Target: J domain-containing protein from Bacteroidota.

Target sequence: MQNYFDFFGLPVSPSVDRAQLKRTFLANSKRFHPDFHTLSDEATQEDALEQSTTNNRGYKVLNNEDQRLKHFLDVHGALGEEGTNTVPQDFLMEIMEVNEALMELEFDDDPMARLKVEGLIAQLEKDLQGEVAPVLAAYDPEQPDESSINALRDYYLKQRYLMRLRQKI

Starting minibinder sequence: SEEEEEVREILRIMLDIARSVLEADPSDFDDEDADELFELIMELFEDSPVAGKYREELREAFKEKFRELKEELLRQ

Computed backbone of the complex, before any changes:
């Protein structure tokens, strides 16, 4: 519902001009600070506080690459209800070796088994980053296309799945 | 004195704004950001002779307190 890209006057994009984001954030922090609205009516004071809160939340989201990507996908309606977003079936096939290694680690908590699982996950993360890099580089927020958004969605879901596997180590 | 009270009030306002900024992400803001924020805040006091008279004292106090606030928030 809330679009932080619009709040900061930025293109809706998985990438952000970090210097512009910071400059706008600092200017907003001055503009919306409650101390400058104490003589205004109650509705104006509440609006300034709400804008100040949004400024801080939006900065944290857009300044973080993973949170920014999630927000980008939310703005495009590319993520379903929580629990309905699933990784592609072919990705589950790719991670079968990782799942097997995790089962071995759970059975026998061996330092070498732990290193094997970490190495497999790290390689998959590196592969995903290589696959998504050209999509990120070519993305044009002035000409959004469903193919690019779907690729970014798949990347996000796969990365989230790998994060959950790391938690099992 | 009345000037001392005004200087303290200006600095209080500056530090309230600085705390709000740093609470968003304390690790993201350095001394150059503090200088930029100082200049932005001082625009609010461009008609104050006291703010003009003590501008450099306010800058140095603000930057020192900004650094202290940043360290405090990073410990949390």
């Amino acid at each position: 519902m809330q679009n932080y890209f619009d709040f900061f006057g930025l293109p809706v994009s998985p990438s952000v001009d970090r210097a512009q984001l910071k400059r706008t954030f600092l200017a907003n922090s001055k503009r919306f600070h409650p101390d400058f609205h104490t003589l205004s009516d109650e509705a104006t004071q509440e609006d300034a506080l709400e804008q100040s809160t949004t400024n801080n939340r939006g900065y944290k989201v857009l300044n973080n690459e993973d949170q920014r990507l999630k927000h980008f996908l939310d703005v495009h309606g590319a993520l379903g209800e929580e629990g309905t977003n699933t990784v592609p079936q072919d990705f589950l096939m790719e991670i079968m070796e990782v799942n097997e290694a995790l089962m071995e680690l759970e059975f026998d908590d061996d330092p070498m088994a732990r290193l094997k699982v970490e190495g497999l996950i790290a390689q998959l993360e590196k592969d995903l980053q290589g696959e998504v890099a050209p999509v990120l580089a070519a993305y044009d927020p002035e000409q959004p296309d469903e193919s690019s958004i779907n690729a970014l969605r798949d990347y996000y879901l796969k990365q989230r799945y790998l994060m959950r596997l790391r938690q099992k180590i | 004195s009345e000037e001392e009270e005004e200087v303290r009030e200006i600095l209080r306002i500056m530090l309230d704004i600085a705390r709000s900024v740093l609470e968003a992400d304390p690790s993201d803001f350095d001394d150059e950001d503090a200088d930029e924020l100082f200049e932005l805040i001082m625009e609010l006091f461009e008609d104050s002779p006291v703010a003009g008279k003590y501008r450099e004292e306010l800058r140095e106090a603000f930057k020192e307190k900004f650094r202290e606030l940043k360290e405090e928030l990073l410990r949390q």

All structures and outcomes here were computed, so each verdict reflects a prediction about the interface and not a measured affinity.

## Design 1: S27→A

The binder mutation S27→A left predicted binding essentially unchanged. Position 27 lay in the loop between the first and second helices, and neither serine nor alanine made a lasting contact with the target. The hydroxyl group therefore appeared to have no role at the interface. The starting design remained the incumbent.

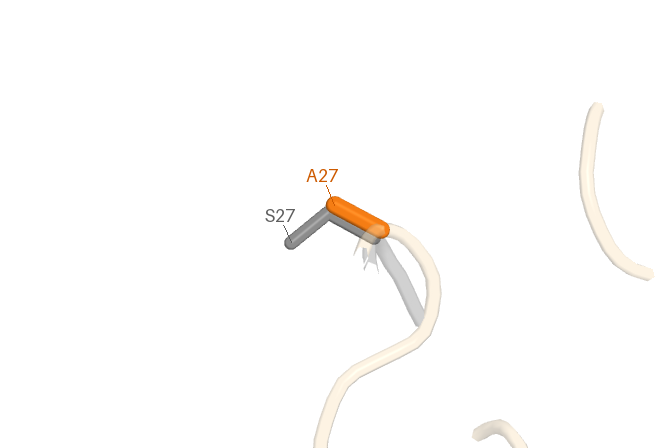
Binder mutation S27→A, with the old side chain in gray and the new one in orange; target residues are blue in the close-ups, but none is near enough to appear here. In every panel, a dashed line is a polar contact in that particular model; the text counts only contacts that most of the models share.

## Design 2: L73→F

L73→F was predicted to improve binding. The mutation replaced a leucine in the binder's third helix with a larger, aromatic side chain, but neither residue was in steady contact with the target, so the contacts did not explain the gain. An indirect effect on the packing of the binder's own helices was one possibility. This design became the incumbent, and F73 was carried forward.

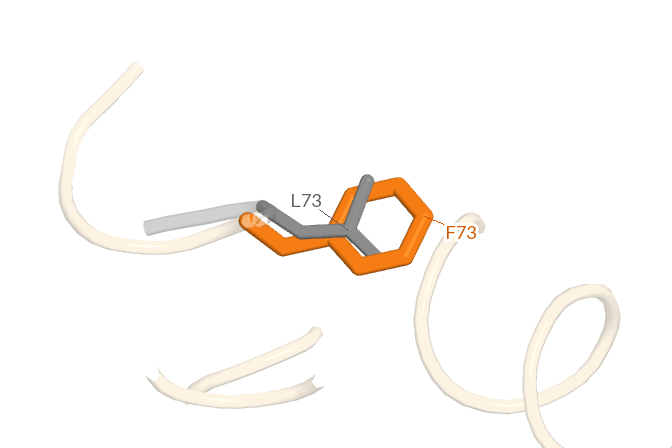
Binder mutation L73→F, with no target residue close enough to be drawn.

## Design 3: A24→V + D28→G

Predicted binding was improved by A24→V + D28→G. In the incumbent, A24 of the binder's first helix rested against target F25 alone. The branched valine kept that contact and also reached target N56, Y59 and K60, where an aromatic ring and the hydrocarbon stretch of a lysine could suit a nonpolar side chain.

In the binder's loop, G28 preserved the backbone hydrogen bond to target K22 but gave up the aspartate's hydrogen bonds to target Y59 and N63. Nearby, binder D25 gained a hydrogen bond to target Y59. Elsewhere, binder I17 lost touch with target S29, binder E36 with target L26, and binder S20 lost its backbone hydrogen bond to target N56.

The benefit may have come from the valine's wider reach, from glycine letting the loop settle differently, or from both; neither mutation was tested alone. Both were kept in the new incumbent.

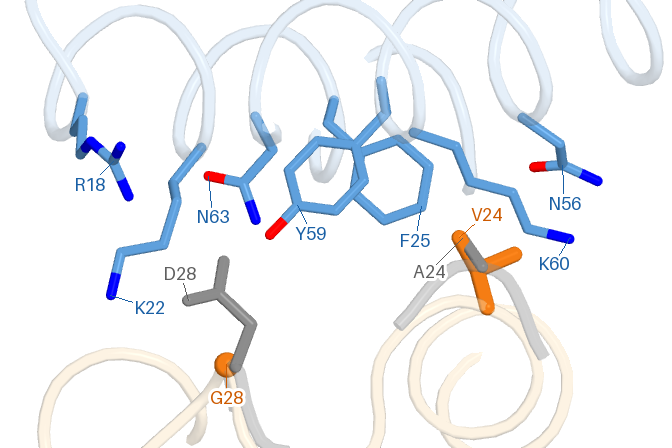
Binder mutations A24→V + D28→G among target residues R18, K22, F25, N56, Y59, K60 and N63.

## Design 4: L44→E

L44→E, in the binder's second helix, was predicted to improve binding. The leucine had lain against target K30 and F36. Glutamate retained those contacts and added a salt bridge to target K30. It plausibly suited the site because its methylene groups could still supply some packing while its carboxylate paired with the lysine's positive charge.

The surrounding interface shifted too. Binder R12 formed a salt bridge with target D35, binder I13 came against that same aspartate, and binder F45 met target F36, while the backbone hydrogen bond between binder D16 and target H33 disappeared. These changes may also have contributed. The design took over as the incumbent, adding E44 to V24, G28 and F73.

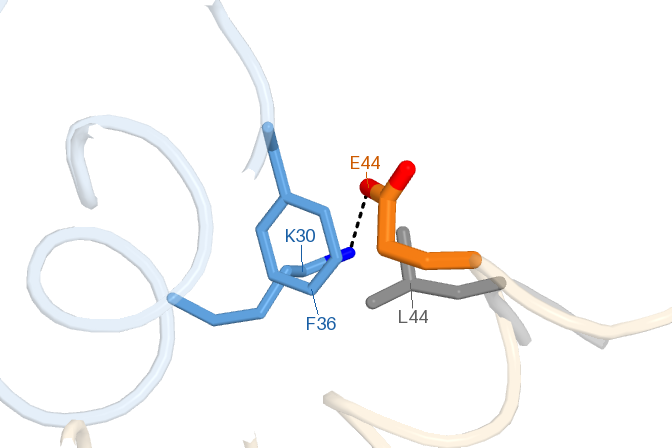
Binder mutation L44→E beside target K30 and F36.

## Design 5: V24→K

With V24→K, predicted binding was reduced. The lysine still touched target F25 and N56 but lost the valine's contacts with target Y59 and K60. A long, charged side chain was probably a poor match for this partly aromatic patch, and its positive charge may have been unwelcome near target K60. The incumbent kept V24.

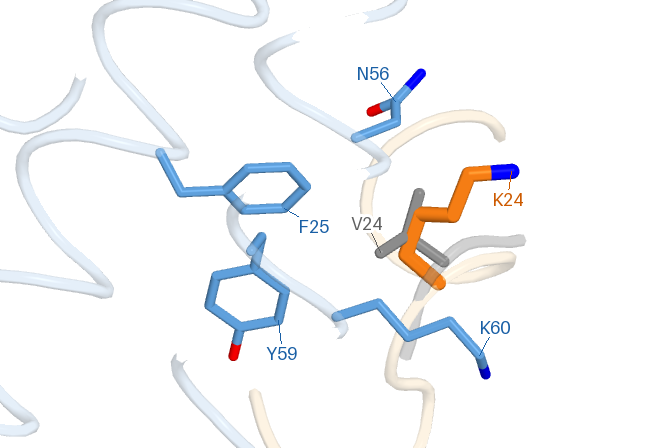
Binder mutation V24→K with target F25, N56, Y59 and K60.

## Design 6: I13→Y + I17→N

The pair I13→Y + I17→N, both in the binder's first helix, was predicted to impair binding. Y13 lay against target D35 and F36, as the isoleucine had. Binder I17 had touched target K30, H33 and F36, whereas N17 reached only H33. Binder S20 gained a hydrogen bond to target H33, but the salt bridge from binder R12 to target D35 was lost, as was the contact between binder F45 and target F36.

The polar asparagine may have covered the region around target F36 poorly, or the bulky tyrosine may have displaced its neighbours. Their effects could not be separated, and neither mutation was retained.

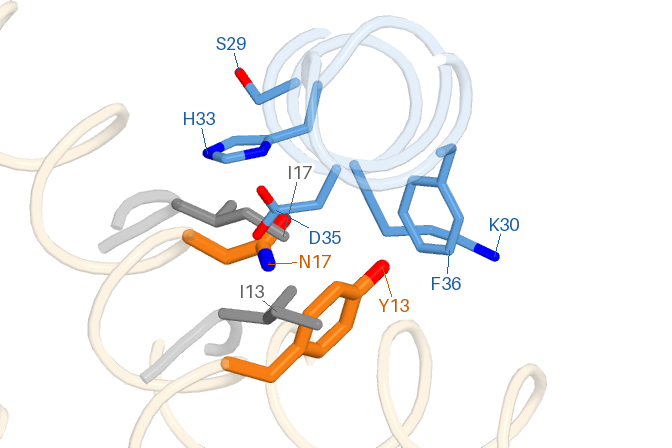
Binder mutations I13→Y + I17→N near target S29, K30, H33, D35 and F36.

## Design 7: V24→P + I41→L

V24→P + I41→L reduced predicted binding. Proline stayed against target F25, N56 and Y59 but no longer reached target K60. In the binder's second helix, L41 settled against target K30 and F36, which the isoleucine had only grazed.

Binder S20 gained a backbone hydrogen bond to target N56, and binder D33 and E36 came against target K22 and L26, respectively. In exchange, binder I13 lost contact with target D35, binder I17 with target K30, and binder D25 lost its hydrogen bond to target Y59. Proline lacks an amide hydrogen and restricts the backbone, so it may have disturbed the end of the first helix, although a cost from L41 could not be excluded. The incumbent stood.

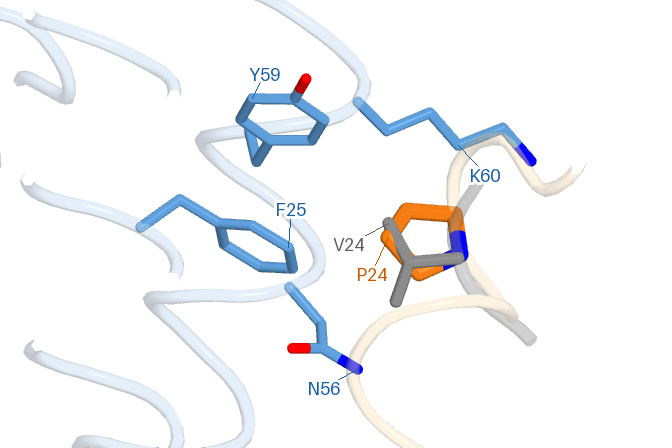
Binder mutation V24→P alongside target F25, N56, Y59 and K60.

## Design 8: V24→I

Predicted binding was about the same after V24→I. Isoleucine touched target F25, N56, Y59 and K60, just as valine did. Both side chains are nonpolar and β-branched, and the patch seemed to accommodate the extra carbon without rewarding it. Valine stayed in the incumbent.

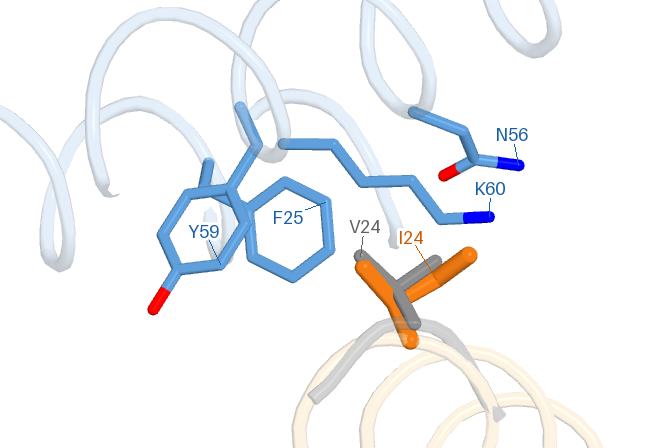
Binder mutation V24→I with target F25, N56, Y59 and K60 around it.

## Design 9: I13→M

I13→M made no appreciable difference to predicted binding. The flexible, nonpolar methionine took over the isoleucine's contacts with target D35 and F36. The salt bridge between binder R12 and target D35 was lost, which suggested that this charge pair was not essential. The mutation was not carried forward.

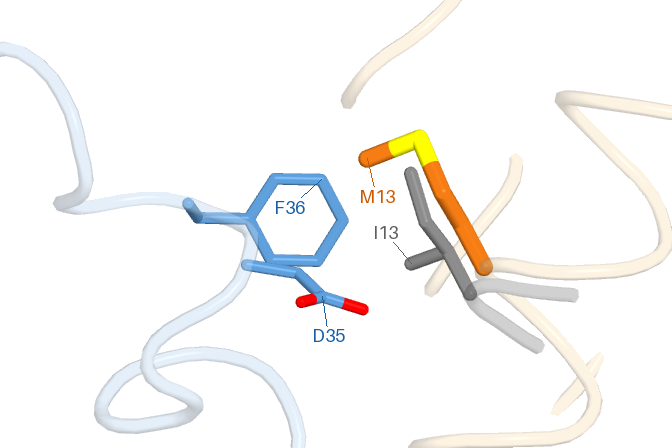
Binder mutation I13→M next to target D35 and F36.

## Design 10: V24→G + E44→S

Together, V24→G + E44→S were predicted to impair binding. With no side chain, G24 lost all of the valine's contacts with target F25, N56, Y59 and K60, and the adjacent binder D25 no longer touched or hydrogen-bonded to target Y59. Binder S44 still met target F36, but offered target K30 a hydrogen bond in place of the glutamate's packing and salt bridge.

New contacts from binder D33 to target K22 and from binder I41 to target K30 apparently did not compensate. The emptied patch near target Y59 and the missing charge near target K30 were both plausible causes, and neither was isolated. The incumbent was retained.

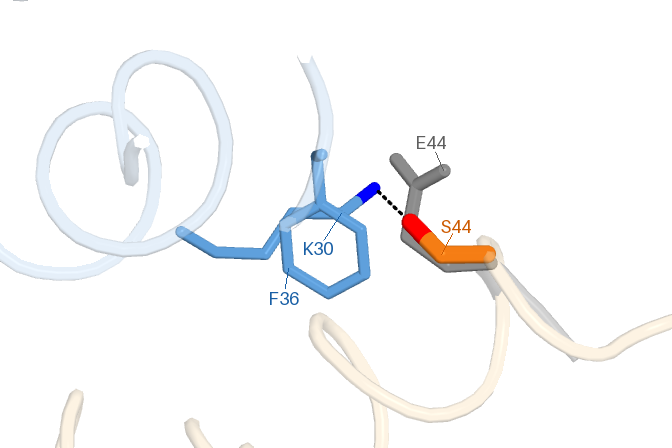
Binder mutation E44→S with target K30 and F36.

## Design 11: M14→A + K63→L

M14→A + K63→L left predicted binding about where it was. Binder position 14 in the first helix and position 63 in the third had no persistent contact with the target before or after the change. The neutral result was consistent with both lying outside the interface, and neither mutation was adopted.

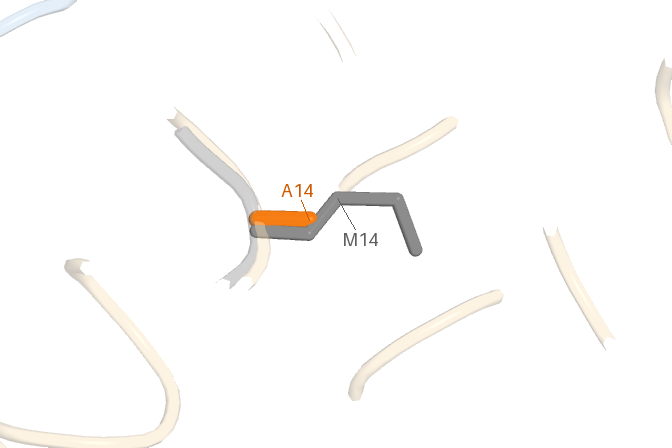
Binder mutation M14→A, with no target residue near enough to be shown.

## Design 12: M14→A

On its own, M14→A also left predicted binding essentially unchanged. Again, neither methionine nor alanine engaged the target. This made it unlikely that the previous pair had concealed a gain and a loss that cancelled out. The incumbent kept M14.

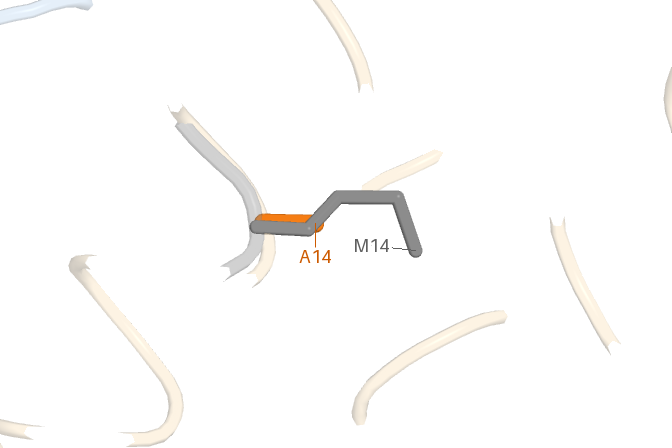
The single binder mutation M14→A, with no target residue within drawing range.

## Design 13: I17→T + F29→L

Predicted binding was roughly unchanged by I17→T + F29→L. The smaller, more polar T17 kept the contact with target H33 but lost those with target K30 and F36. In the binder's loop, F29 had spread across target K22, F25, L26 and Y59, whereas leucine reached only K22.

Binder D33 moved against target K22. Meanwhile, target D35 lost its salt bridge with binder R12 and its contact with binder I13, and binder D25 lost a hydrogen bond to target N63. The contacts did not explain why so much could be shed at no evident cost. The incumbent stayed as it was.

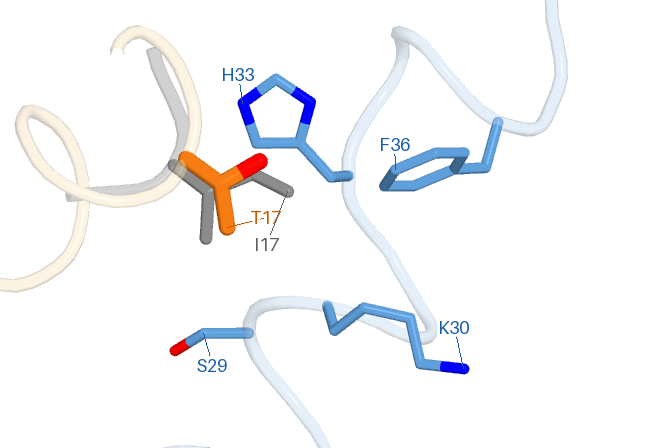
Binder mutation I17→T near target S29, K30, H33 and F36.

## Design 14: V24→A + F29→A

V24→A + F29→A was predicted neither to improve nor to impair binding appreciably. A24 touched target F25 and K60 but not target N56 or Y59, and A29 kept none of the phenylalanine's contacts. Binder I17 also drew away from target K30.

Binder S20 gained hydrogen bonding to target N56, including through the backbone, and binder D33 came against target K22, which may have offset the losses. The result suggested that the ring of binder F29 was dispensable despite its broad footprint. It also cautioned against crediting valine alone for the gain in design 3. Neither alanine was carried forward.

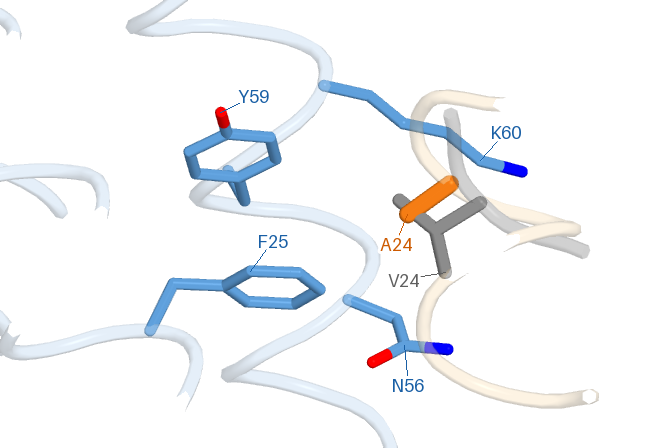
Binder mutation V24→A beside target F25, N56, Y59 and K60.

## Design 15: D16→Q + E36→Q

D16→Q + E36→Q had little effect on predicted binding. D16, in the binder's first helix, had sat close to the similarly charged target D35; the neutral glutamine removed that pairing and only brushed target H33 and D35. In the second helix, binder Q36 leaned on target R23 as the glutamate had. Either these charges mattered little, or relief of repulsion at one site balanced weaker attraction at the other. The incumbent was not replaced.

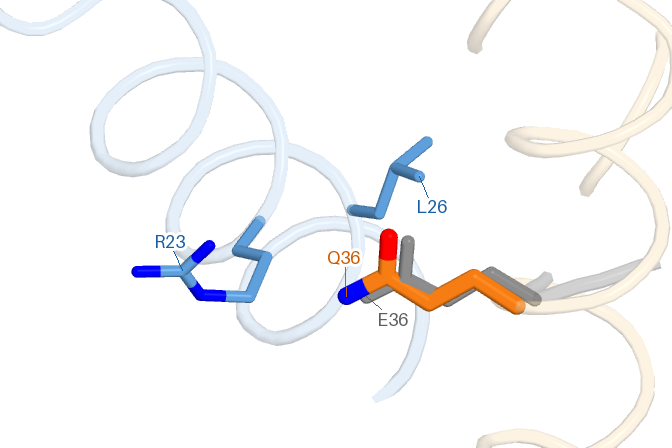
Binder mutation E36→Q with target R23 and L26.

## The final design and what the predictions favor

The best design overall was design 4, which carried A24→V + D28→G + L44→E + L73→F. Its predicted binding was far better than that of the starting design, and its interface was modelled with confidence.

Final sequence: SEEEEEVREILRIMLDIARSVLEVDPSGFDDEDADELFELIMEEFEDSPVAGKYREELREAFKEKFRELKEEFLRQ

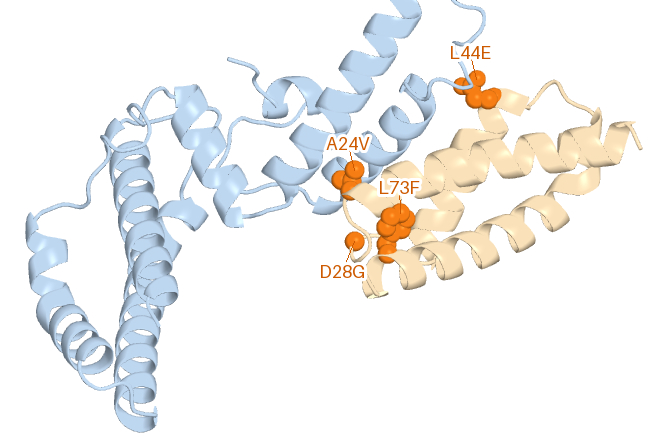
The whole final complex, with the target in pale blue, the binder in pale orange and the side chains that differ from the start as orange spheres.

Around target K30 and F36, the predictions favor nonpolar packing combined with negative charge. Glutamate at binder position 44 was the only interface mutation that helped on its own, joining binder E43 in pairing with target K30. Binder I13, I17 and F45 gathered around target F36. Methionine was tolerated at position 13, as was threonine at 17 in the company of F29→L.

At the patch formed by target F25, N56, Y59 and K60, the predictions favor a small or medium aliphatic side chain at binder position 24. Valine and isoleucine fared alike, and alanine was tolerated alongside F29→A. The adjoining binder loop supplied hydrogen bonds, from D25 to target Y59 and N63 and from the G28 backbone to target K22, which also paired with binder D33. Binder V21, L37 and L40 gave nonpolar cover to target L26, though they were never varied. Binder F29 and the R12 salt bridge appeared less important than their contacts implied, while F73 helped from outside the interface for no clear reason.

The predictions argue most directly against lysine at binder position 24. They also disfavor proline or glycine there, serine at 44, leucine at 41, tyrosine at 13 and asparagine at 17, but only as parts of the pairs in which they were tested.